Student: The target is a response regulator from Paracoccus, with the sequence MMYRIMIVEDEYWTAMHLANEARDRRAIVLGPISSIEKAVKFLEGPEPPDVAILDIQLRFDEVFPLADMMREARIPFIFATGYEPEDLPERFSDVPHFVKPFMGGECIEAVLDLAAAKRAAE

The starting minibinder is SRKEYVAKIAEEAVEYVRRNPNIPEEELNRFAAQFLRFFRKLVKRIRNSPKSRKRAREYLRKLLEKVKDERLREEIRELIEELSQ

This is the structural model for those sequences.
């Protein structure tokens, strides 16, 4: 069973690295996406993501409204960013957080674990 | 393994550039700057084997052949030197 991972990241290098690690683990990559508008289209579309990786530092957009939408849609996600956990709004304090530089494989394994756990609870 | 991760990361950067031979110079420079910022922090954060450092230097030299921006070229040279110690 292949999981659909949405990657929201506007840095070319980071986006490429995460996508490669995801594909190495036989996941389907949605993106990489650098805009909130496109991410919302995936959420509202016929085949939404199973899980997402969100960078907080999107150059042109703020990711927190997207994270709220994903929580409402019950789509698990993690943050993979340069921010420390203490810099996040408290409502996201329980969301897994990877601080750059991070091991991309560990990040992808964490989101796949979230997707699997959600599937098992259904 | 983590000990070889530095070489894998350097290889990924070189492969991206190789697969995008017509990348505009400005986009190549942006990619390289992002990679170098990430890579410098990674090298300091994790232990890396002499074999991984040697392979990473080989990939960094290949990246140096593609990058024309002199400031970025100097950054690559500095990283190659750091990986030689």
């Amino acid at each position: 069973m292949m999981y659909r991972i949405m990657i929201v990241e506007d840095e070319y290098w980071t986006a490429m690295h995460l996508a490669n690690e995801a594909r190495d683990r036989r996941a389907i990559v949605l993106g990489p996406i650098s805009s909130i508008e496109k991410a919302v289209k995936f959420l509202e579309g016929p085949e939404p993501p199973d899980v997402a990786i969100l960078d907080i530092q999107l150059r042109f957009d703020e990711v927190f409204p997207l994270a709220d939408m994903m929580r409402e849609a019950r789509i698990p996600f993690i943050f993979a960013t340069g921010y420390e956990p203490e810099d996040l709004p408290e409502r996201f304090s329980d969301v897994p957080h990877f601080v750059k530089p991070f091991m991309g494989g560990e990040c992808i394994e964490a989101v796949l674990d979230l997707a699997a756990a959600k599937r098992a609870a259904e | 393994s983590r000990k070889e991760y530095v070489a894998k990361i350097a290889e990924e950067a070189v492969e991206y550039v190789r697969r995008n031979p017509n990348i505009p110079e400005e986009e190549l420079n942006r990619f390289a700057a992002q990679f170098l910022r990430f890579f410098r922090k990674l090298v300091k954060r994790i232990r890396n084997s002499p074999k991984s450092r040697k392979r990473a230097r080989e990939y960094l030299r290949k990246l140096l052949e593609k990058v024309k921006d002199e400031r970025l070229r100097e950054e690559i040279r500095e990283l190659i030197e750091e990986l030689s110690q």

Tutor: All structures and changes in binding here are predicted by computation, not measured.

Student: What happens with p.Lys8Tyr and p.Gln34Glu in the first round?

Tutor: Predicted binding is much weaker, and no reliable complex emerges. Lys8, on the binder's first helix, forms a salt bridge with target Glu21 that tyrosine cannot make. On the second helix, position 34 gains a negative charge beside target Glu11. Either could be costly, so the starting design remains the parent sequence.

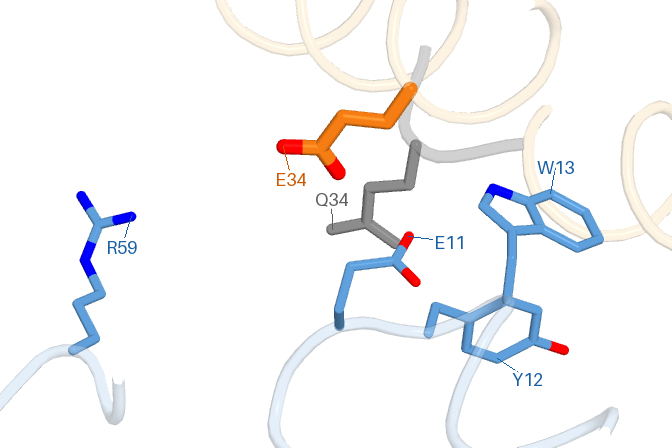
The p.Gln34Glu site near target Glu11, Tyr12 and Trp13, with the old side chain gray, the new one orange and target residues blue. These views use one predicted model apiece and draw its polar contacts as dashes; the text goes by what most predictions agree on, which may be fewer bonds.

Student: And p.Gln34Glu with p.Glu27Asp?

Tutor: That pair comes out ahead in the prediction, and both substitutions enter the parent sequence. On the second helix, Glu27 only grazes target Tyr12, while the shorter Asp27 packs against it and hydrogen-bonds to it. Glu34 keeps glutamine's hydrogen bonds to the backbone of target Tyr12 and Trp13, despite the nearby charge of Glu11. Binder Arg30 also gains contacts with target Asp10, Tyr12 and Arg59. A closer fit around Tyr12 may explain the gain, though neither substitution can take sole credit.

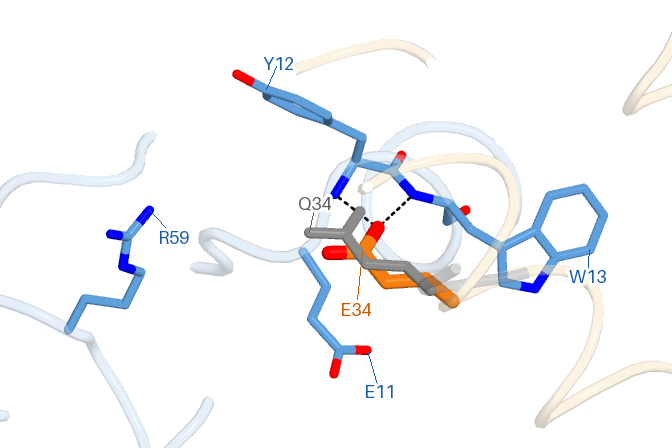
Binder p.Gln34Glu beside target Glu11, Tyr12, Trp13 and Arg59.

Student: How do p.Ile9Val and p.Tyr16Leu fare, both on the first helix?

Tutor: They are inferior by the score, so the parent sequence stays. Val9 still rests on target Trp13, and Leu16 touches Trp13 as well as tyrosine's old partner, target Met16. Binder Glu12 gains a hydrogen bond to target Asn20, but binder Asp27 and Arg30 lose their hold on target Tyr12, which may matter more.

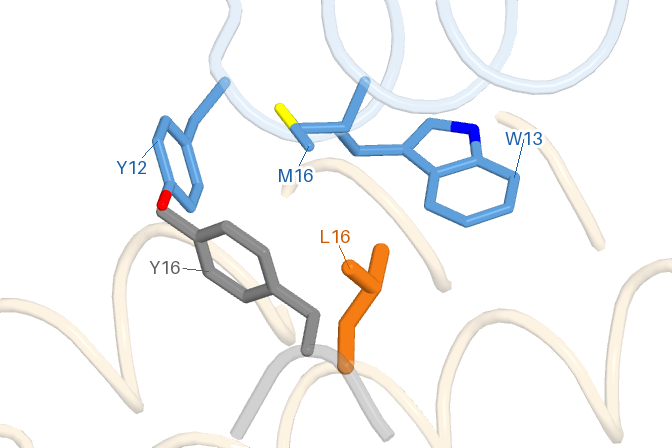
Binder p.Tyr16Leu with target Tyr12, Trp13 and Met16.

Student: What about p.Arg30Val with p.Glu34Phe?

Tutor: The variant falls far behind in the prediction, with no convincing bound arrangement, and is dropped. In the parent sequence, Arg30 hydrogen-bonds to the backbone of target Asp10, and Glu34 to that of Tyr12 and Trp13. Valine and phenylalanine side chains cannot do this, and probably leave those polar backbone groups without partners.

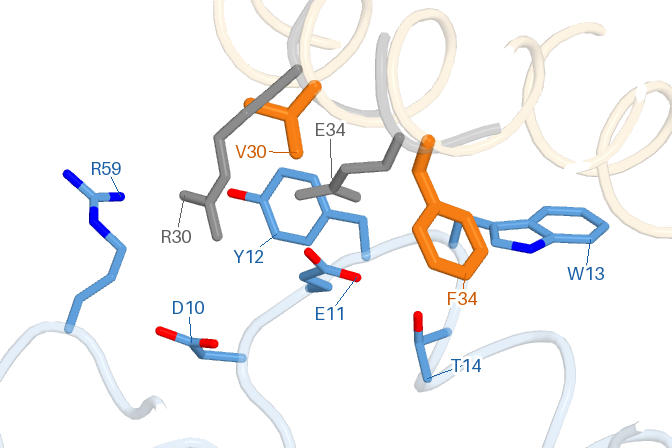
Binder p.Glu34Phe and p.Arg30Val near target Asp10, Glu11, Tyr12, Trp13 and Arg59.

Student: What comes of p.Asp27Phe and p.Phe35Leu?

Tutor: Much weaker predicted binding, and no dependable model of the complex. Phenylalanine at 27 cannot keep aspartate's hydrogen bond to target Tyr12, and leucine at 35 removes an aromatic ring that lies against target Trp13. Either loss could be responsible, and neither substitution is kept.

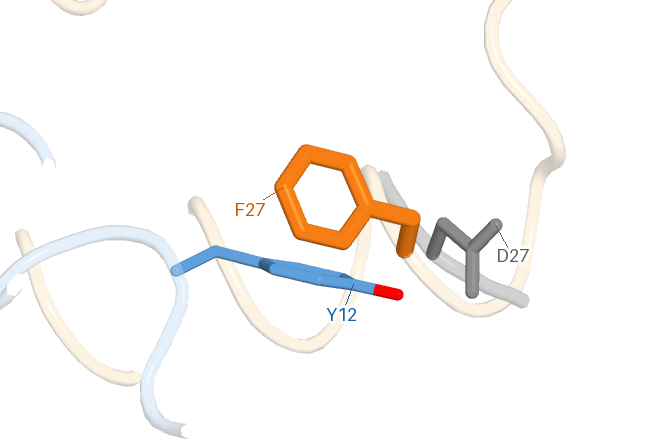
Binder p.Asp27Phe next to target Tyr12.

Student: And p.Phe38Tyr alone, on the second helix?

Tutor: Predicted binding is stronger, and Tyr38 joins the parent sequence. The ring still packs against target Trp13 and Pro101, and the side chain now hydrogen-bonds to the backbone of target Phe102. The added hydroxyl likely helps because it finds a polar partner without sacrificing packing. Binder Glu12 also gains contacts with target His17 and Asn20.

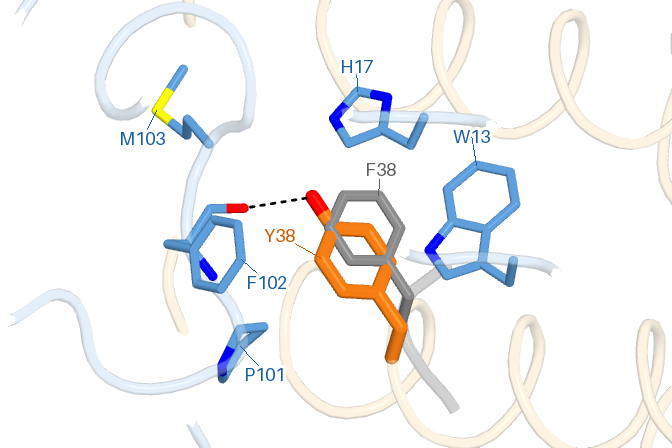
Binder p.Phe38Tyr among target Trp13, His17, Pro101 and Phe102.

Student: How does p.Glu12Met do together with p.Phe35Lys?

Tutor: By the score it is far inferior, and is set aside without a credible binding mode. Binder Glu12 hydrogen-bonds to target His17 and Asn20, a role methionine fills poorly. Lysine at 35 puts a charge where a nonpolar ring meets target Trp13. Both are plausible costs.

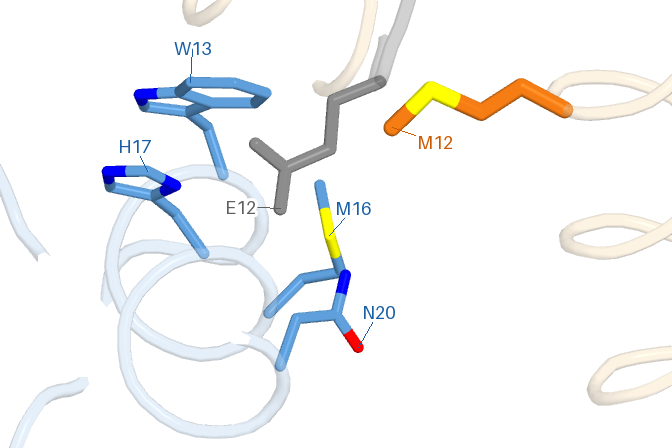
Binder p.Glu12Met facing target Trp13, Met16, His17 and Asn20.

Student: What does the prediction make of p.Tyr16Lys and p.Asp27Glu?

Tutor: It puts them far behind and cannot place the binder with confidence, so the parent sequence stands. Lysine replaces the ring lying on target Met16 with a flexible, charged chain. Glutamate at 27 keeps the charge but restores the longer side chain that earlier hardly reached target Tyr12. Their effects cannot be separated here.

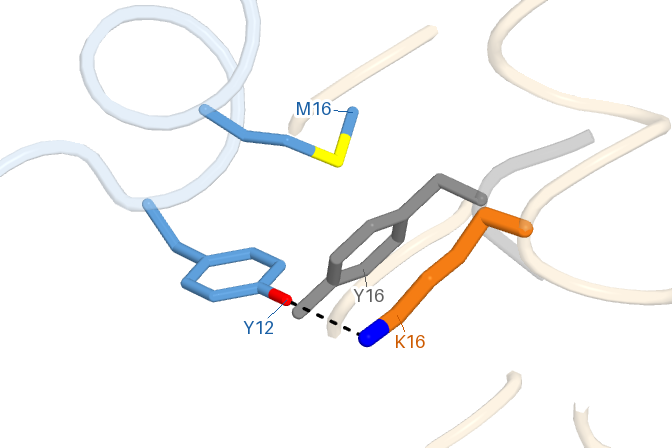
Binder p.Tyr16Lys near target Tyr12 and Met16.

Student: Suppose p.Ile9Met is paired with p.Phe35Leu?

Tutor: Predicted binding is much weaker, no trustworthy complex forms, and the pair is discarded. Binder Ile9 and Phe35 pack on target Trp13 from different helices. Both replacements are hydrophobic, which suggests that shape matters around this tryptophan as well as greasiness.

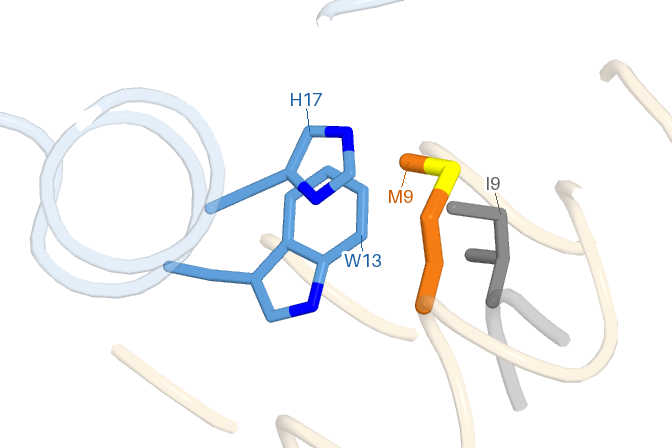
Binder p.Ile9Met beside target Trp13 and His17.

Student: And p.Phe31Val with p.Phe35Leu?

Tutor: This round also ends far behind in the prediction, with the binder's placement unresolved and nothing carried forward. Binder Phe31 spans target Tyr12, Trp13 and Met16, a surface valine is probably too small to cover. Every variant lacking Phe35 has scored badly, but each carries another substitution, so the case for that ring is indirect.

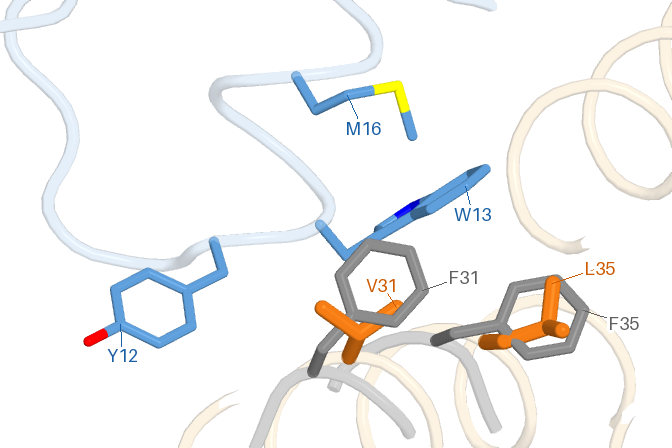
Binder p.Phe31Val and p.Phe35Leu with target Tyr12, Trp13 and Met16.

Student: What is the outcome for p.Ile9Trp and p.Asp27Asn?

Tutor: They are far inferior by the score, with no reliable complex, and are not kept. Tryptophan may be too bulky for the place isoleucine occupies against target Trp13. Asparagine keeps aspartate's size but loses its charge, which could weaken the hydrogen bond to target Tyr12.

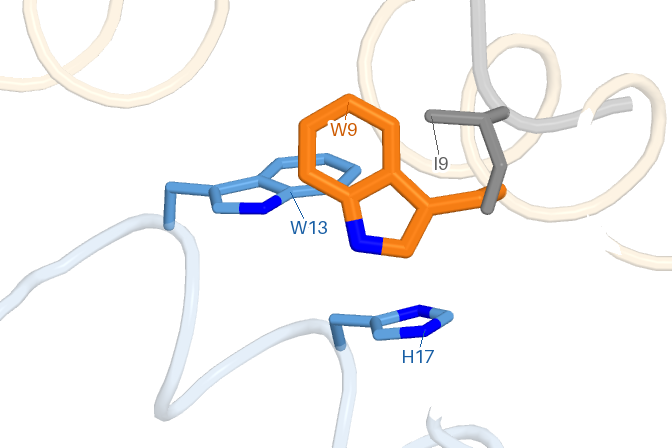
Binder p.Ile9Trp near target Trp13 and His17.

Student: What does p.Lys8Tyr do by itself?

Tutor: Predicted binding is much weaker, again without a believable bound arrangement, so Lys8 stays. This time the substitution is isolated, and it could account for the first round too. The likely cost is the salt bridge to target Glu21, whose negative charge also lies close to binder Glu12.

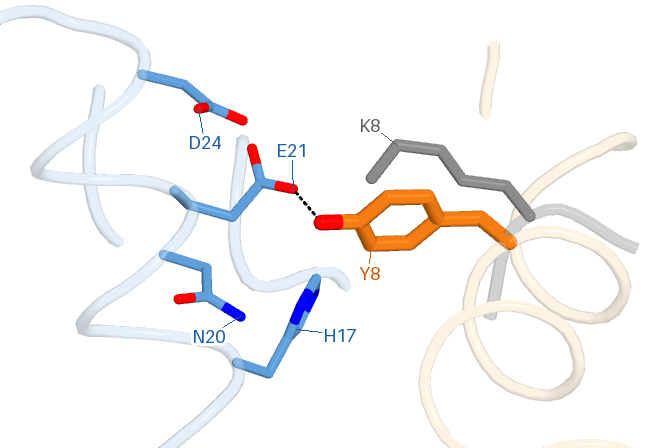
Binder p.Lys8Tyr opposite target His17, Asn20, Glu21 and Asp24.

Student: How about p.Tyr16Thr with p.Lys41Leu?

Tutor: The pair comes out far behind in the prediction and is dropped. Leu41, on the second helix, packs on target Pro101 just as lysine does. The small Thr16, however, scarcely reaches target Met16, and binder Glu12 and Phe31 lose their packing on that methionine too. Uncovering it seems the likelier cause.

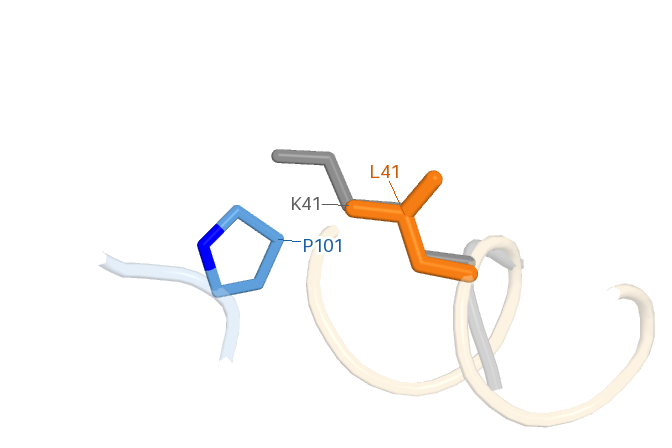
Binder p.Lys41Leu against target Pro101.

Student: And p.Tyr16Met on its own?

Tutor: It is far inferior by the score, so Tyr16 remains. The new methionine touches target Trp13 and Met16, while binder Glu12 loses its packing on target Met16. That small change hardly explains so large a drop. Since variants with leucine, lysine and threonine here also trail, tyrosine's broad, rigid ring may be what suits the site.

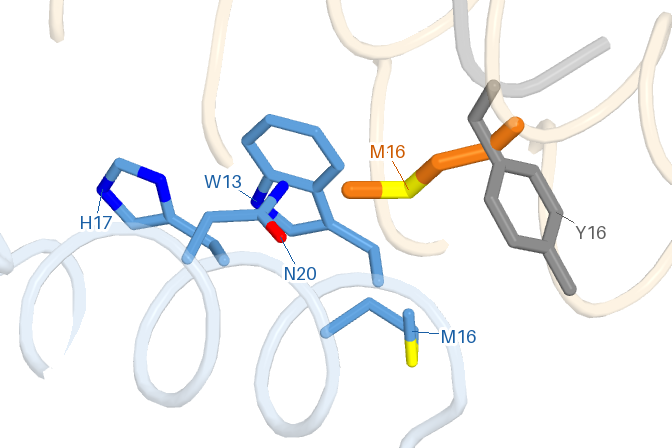
Binder p.Tyr16Met with target Trp13, Met16, His17 and Asn20.

Student: What happens with p.Arg45Asp, toward the end of the second helix?

Tutor: Predicted binding is weaker, and the parent sequence is unchanged. Arg45 hydrogen-bonds to the backbone of Pro101 in a target loop, whereas Asp45 only brushes that residue. Proline's backbone offers a carbonyl, so the site probably needs a long hydrogen-bond donor, and aspartate is a short acceptor.

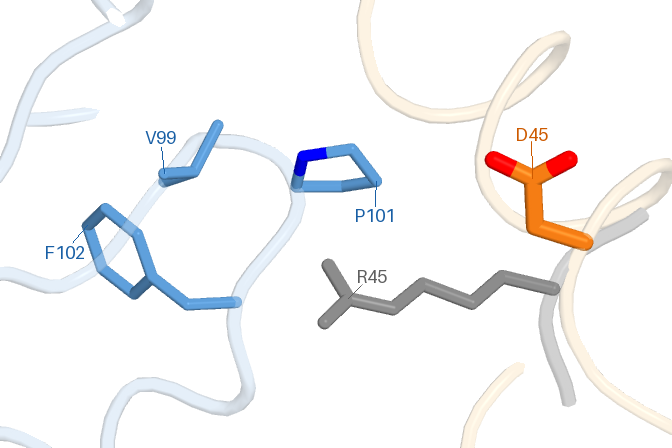
Binder p.Arg45Asp near target Val99, Pro101 and Phe102.

Student: And p.Lys41Ala?

Tutor: The prediction is about level, and Lys41 is retained. Alanine still packs on target Pro101, suggesting that lysine's length and charge add little. Binder Glu12 loses its packing on target Met16 and His17 and its hydrogen bond to Asn20, apparently at little cost.

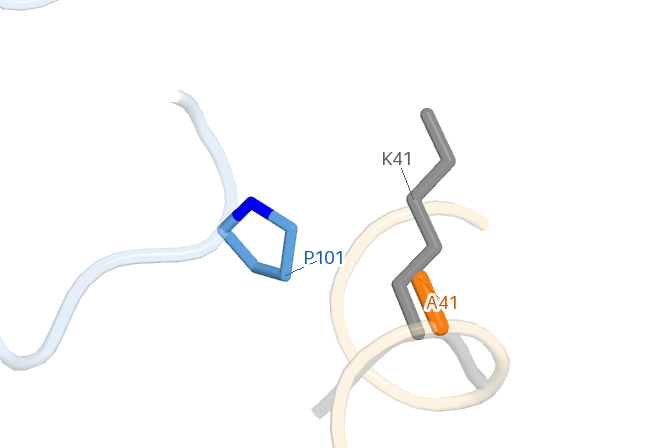
Binder p.Lys41Ala beside target Pro101.

Student: What about p.Arg45Phe?

Tutor: That comes out far behind in the prediction and is not adopted. Phenylalanine cannot donate the hydrogen bond to target Pro101 and finds no lasting contact in its place. Binder Arg2 also loses its packing on target Met103, so a looser hold on this whole loop may explain the larger penalty than with aspartate.

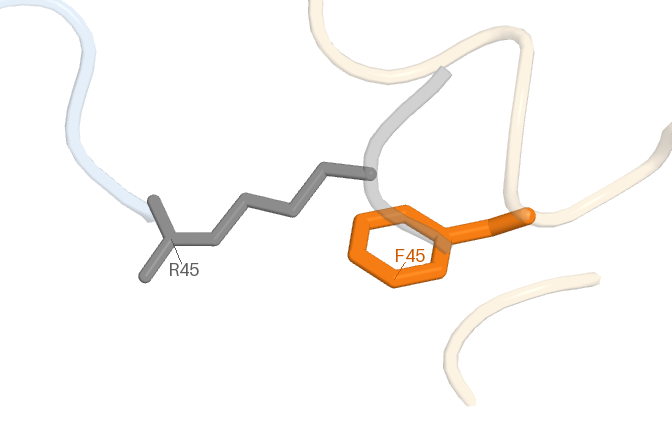
The binder's p.Arg45Phe substitution in close-up.

Student: How do p.Ile9Val and p.Arg45Lys do together?

Tutor: They are superior by the score, and both are carried forward. Lysine, another long, positive donor, keeps the hydrogen bond to the backbone of target Pro101, and valine keeps the packing on target Trp13. Binder Tyr5 now packs on target His17 and hydrogen-bonds to Glu21, which may supply the gain, though it cannot be assigned to either substitution. Val9's presence here also points to Leu16 as the likelier problem in the third round.

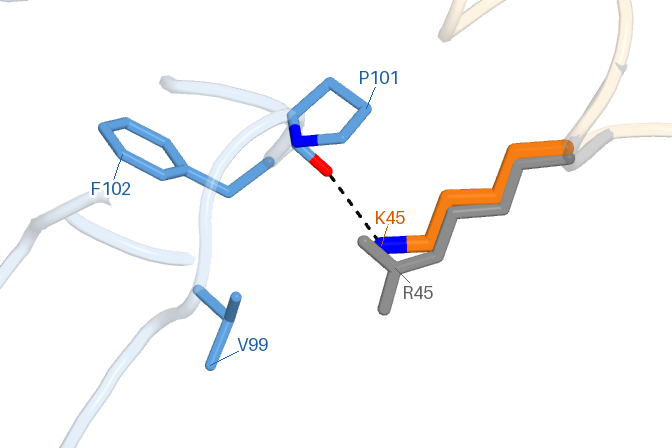
Binder p.Arg45Lys with target Val99, Pro101 and Phe102.

Student: Which design is best overall?

Tutor: This one, with p.Ile9Val, p.Glu27Asp, p.Gln34Glu, p.Phe38Tyr and p.Arg45Lys. Its predicted binding is much stronger than the starting design's, and its interface is modelled with confidence.

Its sequence is SRKEYVAKVAEEAVEYVRRNPNIPEEDLNRFAAEFLRYFRKLVKKIRNSPKSRKRAREYLRKLLEKVKDERLREEIRELIEELSQ

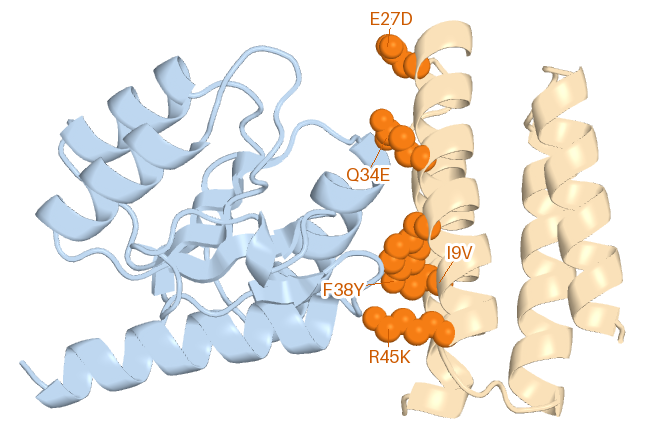
The whole final complex, with the target pale blue, the binder pale orange and side chains that differ from the start as orange spheres.

Student: So what does this target want from a binder?

Tutor: The predictions favor a close-fitting nonpolar surface over target Trp13 and Met16. In the binder, that means aromatic rings at 16, 31, 35 and 38 and a compact branched residue at 9, although the evidence for 9, 31 and 35 comes from paired substitutions.

Around that surface they favor well-placed polar groups. Binder Lys8 pairs with target Glu21, and Tyr5 and Glu12 hydrogen-bond to target His17. A short aspartate at 27 meets target Tyr12, while binder Arg30 and Glu34 engage the target backbone at Asp10, Tyr12 and Trp13. In the Pro101 loop, the target backbone is best served by a tyrosine hydroxyl at 38 and a long donor, lysine or arginine, at 45. Position 41 tolerates alanine.

They disfavor removing the rings, adding bulk at 9, putting an acid at 45, and trading salt bridges or hydrogen bonds for nonpolar side chains.